Designing a minibinder against a Devosia DUF6314 family protein

The surface covered by the binder was mostly a stretch of beta strands, where aromatic and aliphatic side chains lay among charged ones. It belonged to our target, a DUF6314 family protein from Devosia sp. The binder had 84 residues and met this surface with its second and third helices and the loop between them.

Target sequence: MASTDRDVQAGDLRGLVGDWSFRRSVTGGSIMTGQATFGRVGDNCLNYAETGTLTLADGKDYAFERRYIYELRGGGFRVMFDEKPPRLFQDVDLDLSGGALIGGGFHNCAPDVYASTYRFDLPVGFRIAHDVSGPRKAYGIVTDYARR

Starting binder sequence: MKKKKKNKKKLEDVLTPKELELVLKAIEKNGKKLTEKEEEELVKKIEQIKALFPIKEEEKEFKKILAKVLLDYYGIDGDELLKN

Computed backbone of the complex, before any changes:
């Protein structure tokens, strides 16, 4: 029974492996829904793939897909763009608090900044929130994942 | 135009220079000219889509959806966007 917080191990995120449903929304904007899969390709490497539907304000649907690579490490993980070689999107330090893994990351895509919060309530679900800010914009993107 | 003049957001405010070039080329190639209202609504749709693909590396998916939007709403063949 985990009654005290401890150092996060790379293996703590292996519970991500498997299939997920998700709902993603932008503040005051469009909604995406779909399916995501983490597949293990090494002891500390997961392939992430999602497919889904973007629904515009008038109700029209458009299919989309995305892929990332998650590199697990002691104390957290890196999210990488699925390129050759993989390129860093965010490096996230995690804390274990009350059974949840919680952390944040940044990505600087000038002139905009992406500040993100990750919360993993494994094995049941997780949430990723991005706060996008720049000279003339500020909005949030929230994705809720549930185990299929 | 050299710098943006803003009464309302325009295509150049929501697209990169490369994306804008491709969209304008598709509009022209299809013999179309968008009205001011049509452009305003397209800009809003682009904003909706791009907000969900905020990272430059996701541009391929953004372009795929934009090409379908151009076809669905404006009858414009957006194949220029898909040549990446």
């Amino acid at each position: 029974m985990a009654s005290t917080d401890r150092d996060v191990q790379a293996g703590d995120l292996r519970g991500l492996v498997g299939d997920w449903s998700f709902r993603r929304s932008v503040t005051g904007g469009s909604i995406m829904t779909g399916q995501a899969t983490f597949g293990r390709v090494g002891d500390n490497c997961l392939n992430y793939a999602e497919t889904g539907t973007l629904t515009l304000a008038d109700g029209k649907d458009y299919a989309f897909e995305r892929r990332y690579i998650y590199e697990l490490r002691g104390g957290g993980f890196r999210v990488m763009f699925d390129e050759k070689p993989p390129r860093l999107f965010q490096d996230v330090d995690l804390d274990l608090s009350g059974g949840a893994l919680i952390g944040g990351g940044f990505h600087n895509c000038a002139p905009d900044v992406y500040a993100s919060t990750y919360r993993f309530d494994l094995p049941v679900g997780f949430r990723i929130a991005h706060d996008v800010s720049g000279p003339r914009k500020a909005y949030g993107i929230v994705t809720d994942y549930a185990r299929r | 135009m050299k710098k943006k003049k803003k009464n309302k957001k325009k295509l150049e405010d929501v697209l990169t220079p490369k994306e804008l070039e491709l969209v304008l080329k598709a509009i022209e190639k299809n013999g179309k000219k968008l009205t001011e209202k049509e452009e305003e609504e397209l800009v809003k749709k682009i904003e909706q889509i791009k907000a969900l693909f905020p990272i430059k590396e996701e541009e391929k998916e953004f372009k795929k959806i934009l090409a379908k939007v151009l076809l669905d709403y404006y009858g414009i063949d957006g194949d220029e966007l898909l040549k990446n």

All structures and binding effects here came from computation rather than measurement. A script chose the mutations, always in the binder, and each variant was compared with the template, the best design up to that point.

1. The first variant changed A to L at position 51, in helix 2, and E to I at position 58, in the loop. It was predicted to weaken binding. L51 still lay against target V26 and Y139 but lost the backbone hydrogen bond to Y139. Nonpolar I58 could keep neither the salt bridge to target R66 nor the hydrogen bond to Y68. Either loss may have mattered.

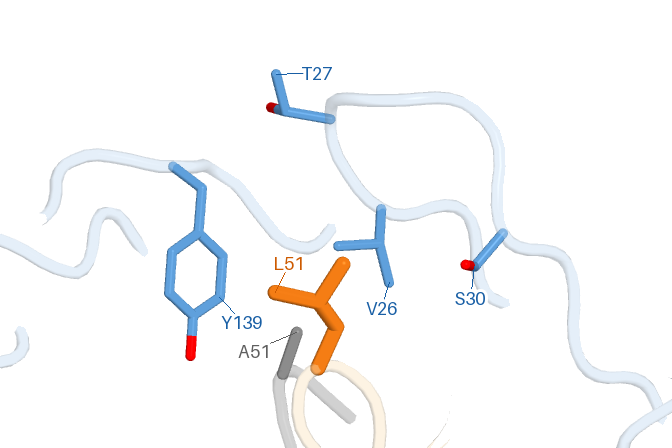
A to L at position 51 near target V26 and Y139, with the old side chain gray, the new one orange and target residues blue. The close-ups each come from a single predicted structure, whose polar contacts are dashed; some don't hold up in repeat predictions, and the text doesn't count them.

2. Next came E to K at position 58 and Y to F at position 73, in helix 3. This variant was far less likely to bind, by the model. K58 lost both polar links, plausibly repelled by target R66. Without a hydroxyl, F73 could not hydrogen-bond to target D58, and it also left L56.

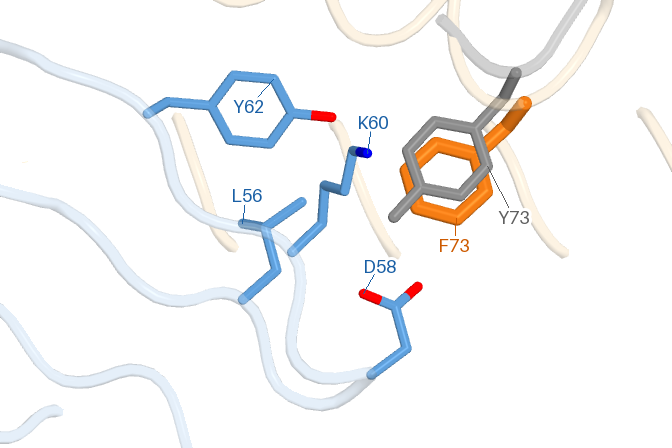
Y to F at position 73, with target L56, D58, K60 and Y62.

3. In the loop, P to A at position 54 with E to M at position 58 came out far behind in the prediction. Proline had rested on target Y114 and I141, with a backbone hydrogen bond to Y114; alanine only grazed Y114. Methionine stayed against target R66 but replaced neither of the glutamate's polar bonds.

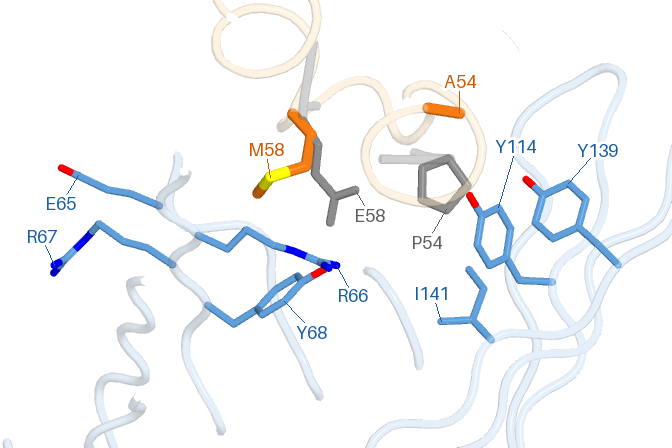
P to A at position 54 and E to M at position 58, with target R66, Y68, Y114 and I141.

4. Changing F to K at loop position 53 and K to F at position 68, in helix 3, was expected to reduce affinity sharply. F53 had nestled against target M32, F64 and R66, and K68 against Y62. The variant could not be placed reliably, so its contacts were unknown. A positive charge beside those greasy residues and an arginine was one plausible cause.

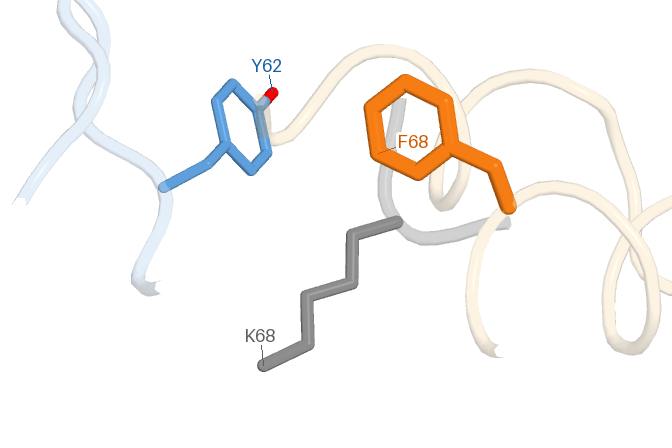
K to F at position 68 near target Y62, with the variant laid onto the earlier design's pose.

5. Helix 2 received Q to R at position 48 and L to K at position 52, and predicted binding weakened greatly. R48 traded a hydrogen bond to the target's A57 backbone for one to T55. K52 left target R24, V26 and S30 but remained against M32 and L54, hydrophobic neighbours that probably suited its charge poorly.

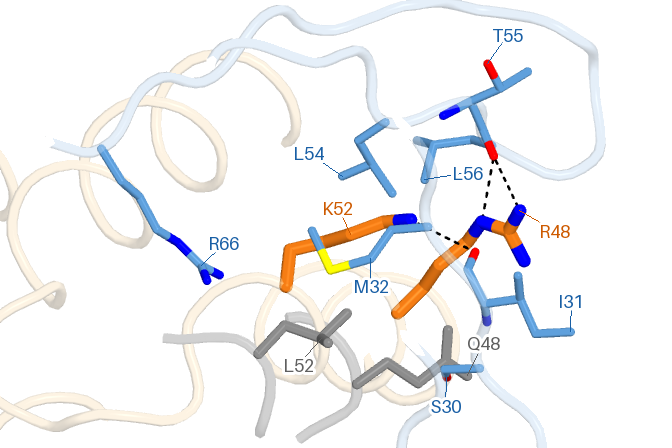
L to K at position 52 and Q to R at position 48, with target M32, L54, T55 and L56.

6. With D to L at position 72 and Y to A at position 73, both in helix 3, the design fell far behind in the prediction. The hydrogen bonds to target Y62 and D58 disappeared, and both new side chains made only glancing contact. A new salt bridge from binder K45 to target D58 apparently could not compensate.

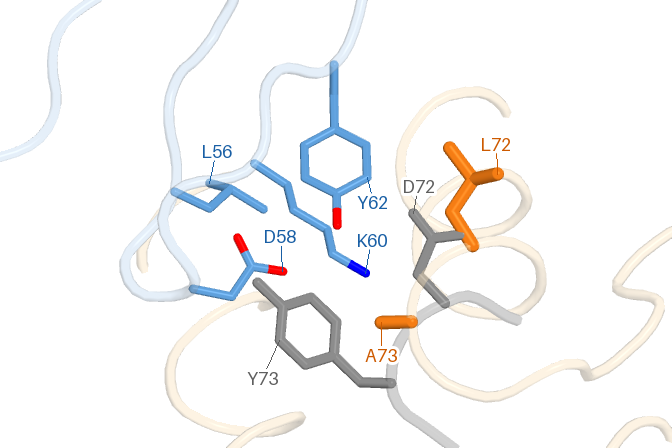
Y to A at position 73 and D to L at position 72, with target L56, D58, K60 and Y62.

7. Also in helix 3, E to K at position 61 with Y to F at position 73 made binding less likely, by the model. E61 had lain against target F64 and E65 and hydrogen-bonded to the E65 backbone. Lysine removed the pairing of like charges but scarcely reached the target. F73 packed broadly, yet again lacked the bond to target D58.

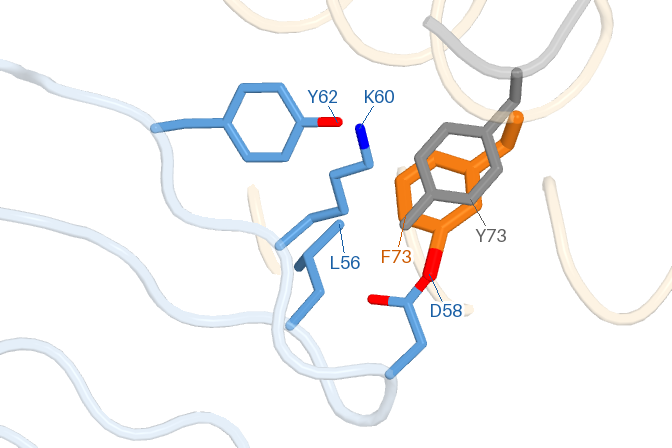
Y to F at position 73, beside target L56, D58, K60 and Y62.

8. Two conservative mutations, L to I at position 52 and K to R at position 68, were expected to reduce affinity. I52 kept only target M32 and L54 and lost the backbone hydrogen bond to R66; its branch near the backbone may have fitted awkwardly. R68 stayed on target Y62 and added a hydrogen bond to the A63 backbone.

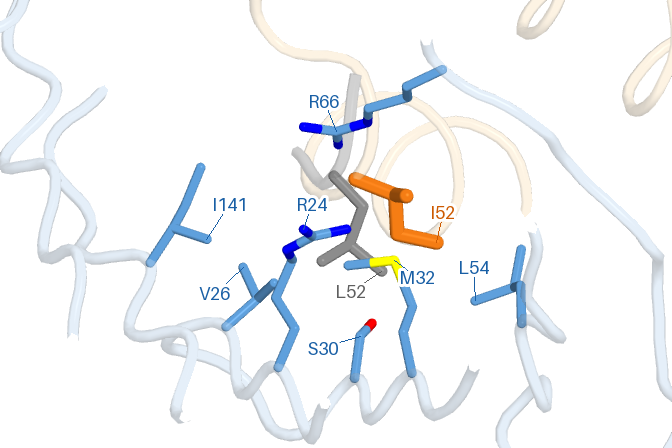
L to I at position 52, with target V26, M32, L54 and R66.

9. The pair E to K at loop position 57 and E to G at position 61 was predicted to weaken binding. K57 gave up target F81 and the salt bridge to R87, touching E83 instead. Glycine left position 61 without a lasting contact and may also have loosened helix 3.

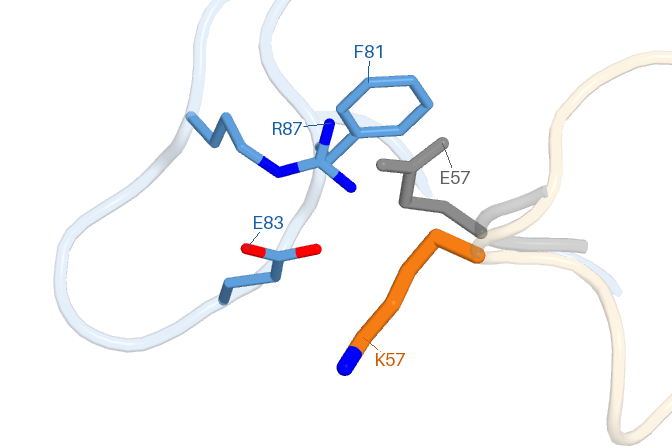
E to K at position 57, with target F81, E83 and R87.

10. After P to Q at position 54 and E to K at position 58, the design was much less likely to bind, by the model. Q54 reached target F89 and hydrogen-bonded to Y68, but lost I141 and the backbone bond to Y114. K58 had no stable partner. As in variant 3, the two positions' effects could not be separated.

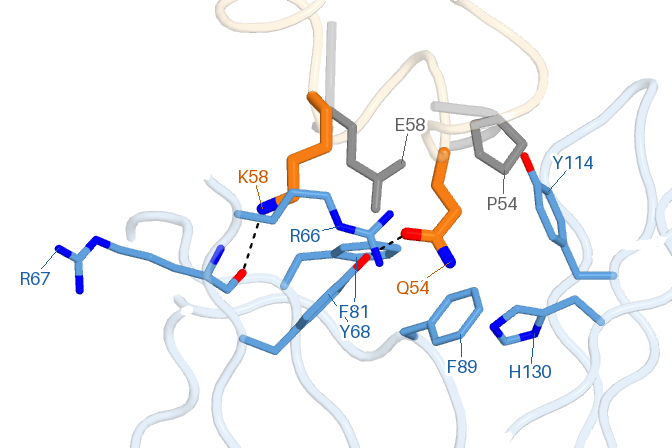
P to Q at position 54 and E to K at position 58, with target R66, Y68, F89 and Y114.

11. Combining F to L at position 53 with E to K at position 57 left predicted binding about the same, and the template stayed. L53 retained only target R66, while K57 lay against F81 and E83 and hydrogen-bonded to the D82 backbone. Unless gains and losses cancelled, neither the binder's aromatic ring nor its salt bridge to target R87 was essential.

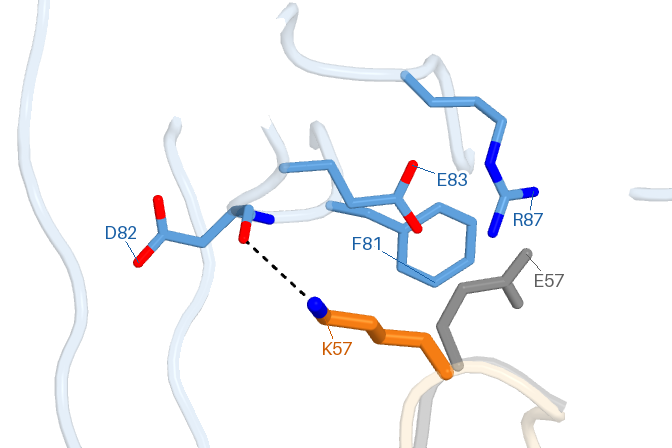
E to K at position 57, with target F81, D82, E83 and R87.

12. The mutations Q to E at position 48 and I to L at loop position 55 were predicted to strengthen binding. E48 kept the hydrogen bond to the target's A57 backbone and settled against L56 and A57. L55 added target Y114 to F81 and F89, suggesting a better fit in this aromatic cluster. Binder K64 also gained a salt bridge to target E65. Both mutations were carried into the new template.

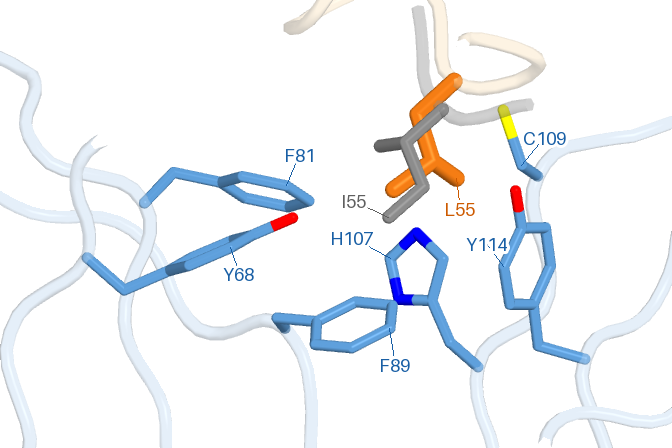
I to L at position 55, with target F81, F89 and Y114.

13. On that template, I to Y at position 65 and Y to S at position 73, both in helix 3, came out well behind in the prediction, a large drop. Y65 moved from target Y62 to F64 and the A63 backbone. Serine, despite its hydroxyl, seemed too short to hold target D58 and K60.

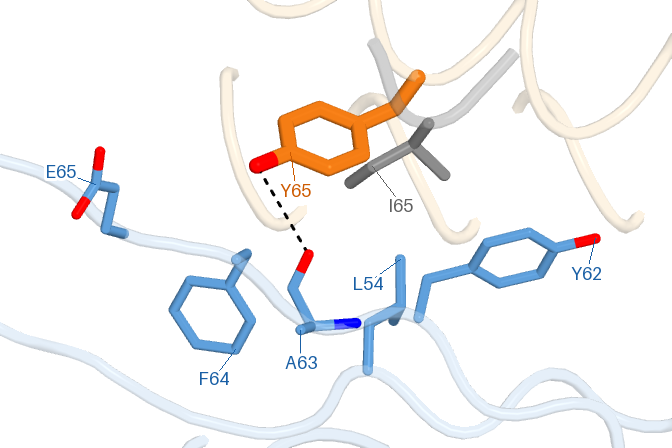
I to Y at position 65, with target Y62, A63 and F64.

14. Introducing E to K at position 61 and Y to R at position 73 was expected to lower affinity. R73 formed a salt bridge with target D58 but left K60, and binder D72 lost its hydrogen bond to target Y62. K61 touched only target R66. Matching charges evidently did not replace the earlier packing and hydrogen bonds.

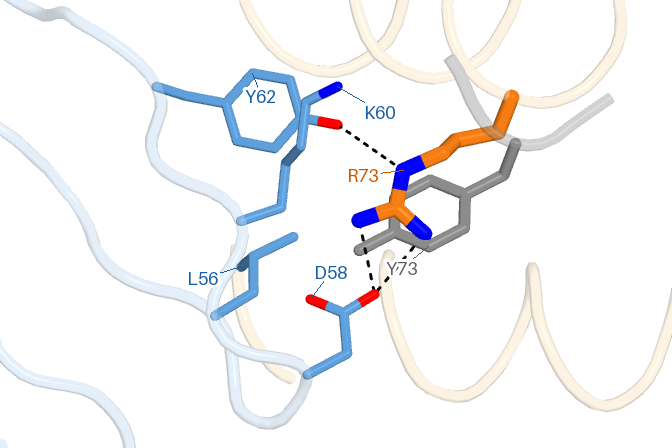
Y to R at position 73, with target D58, K60 and Y62.

15. With E to Y at position 58 and K to Y at position 64, in helix 3, expected affinity was essentially unchanged, so neither was kept. The salt bridges to target R66 and E65 vanished, and Y64 found no lasting contact. Y58, however, lay against target R66 and Y68 and preserved the hydrogen bond to Y68, which every other replacement there had lost. That bond may have mattered more than the charge.

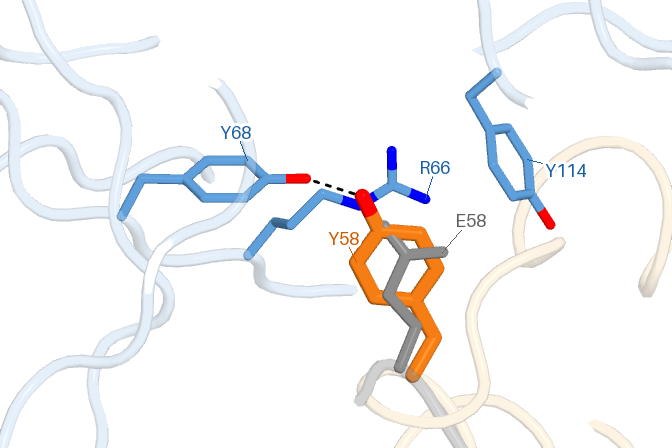
E to Y at position 58, with target R66, Y68 and Y114.

16. Changing E to Q at position 48 and L to A at position 52 came out ahead in the prediction, and both were kept. The restored glutamine maintained the bond to the target's A57 backbone. A52 touched just target M32 and L54, giving up R24, V26, S30 and the backbone bond to R66. The contacts did not explain this gain, though alanine favors helices and may have eased crowding.

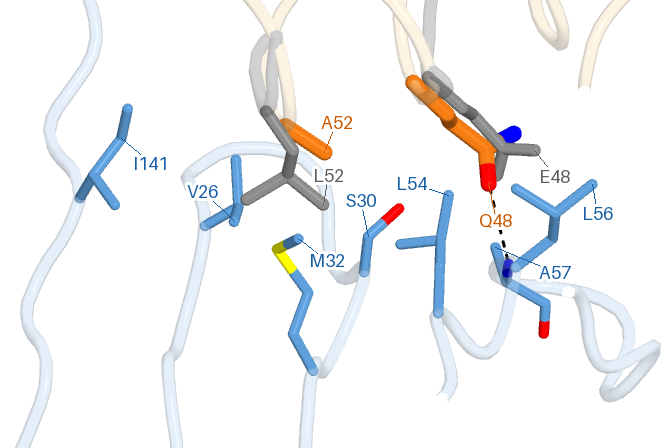
L to A at position 52 and E to Q at position 48, with target M32, L54, L56 and A57.

Variant 16 was the best design overall, far more likely to bind than the start, by the model, and with a confidently predicted interface. Its net mutations were L to A at position 52 and I to L at position 55, neither tested alone.

Final binder sequence: MKKKKKNKKKLEDVLTPKELELVLKAIEKNGKKLTEKEEEELVKKIEQIKAAFPLKEEEKEFKKILAKVLLDYYGIDGDELLKN

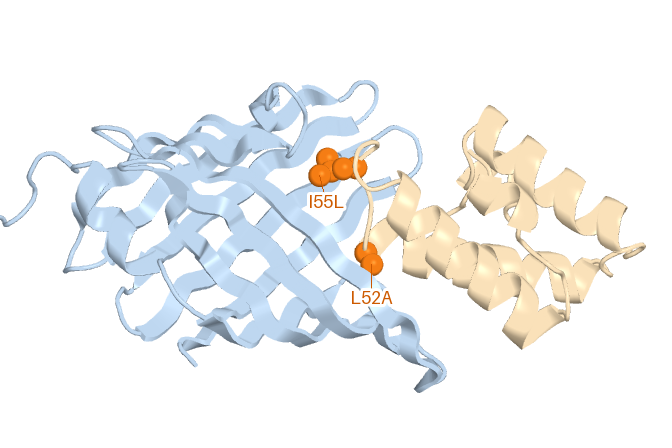
The final complex, with the target pale blue, the binder pale orange and side chains that differ from the start as orange spheres.

So what did this target want? With mutations always paired, the lessons were inferences. The predictions favored small alanines at binder positions 51 and 52, against target Y139, M32 and L54, and glutamine or glutamate at 48 to bond with the A57 backbone. In the loop, they favored a hydrophobic residue at 53, proline at 54 and leucine at 55 among the target's aromatic rings. Position 58 did best with glutamate or tyrosine, able to hydrogen-bond to target Y68, while 57 tolerated either charge.

In helix 3, the predictions favored glutamate at 61, isoleucine at 65 and aspartate at 72 against target Y62, and tyrosine at 73, offering both a ring and a hydroxyl near target D58 and K60. They argued against lysine at binder positions 52, 53, 58 or 61, purely nonpolar residues at 58, and trading the tyrosine at 73 for a side chain with only part of its chemistry.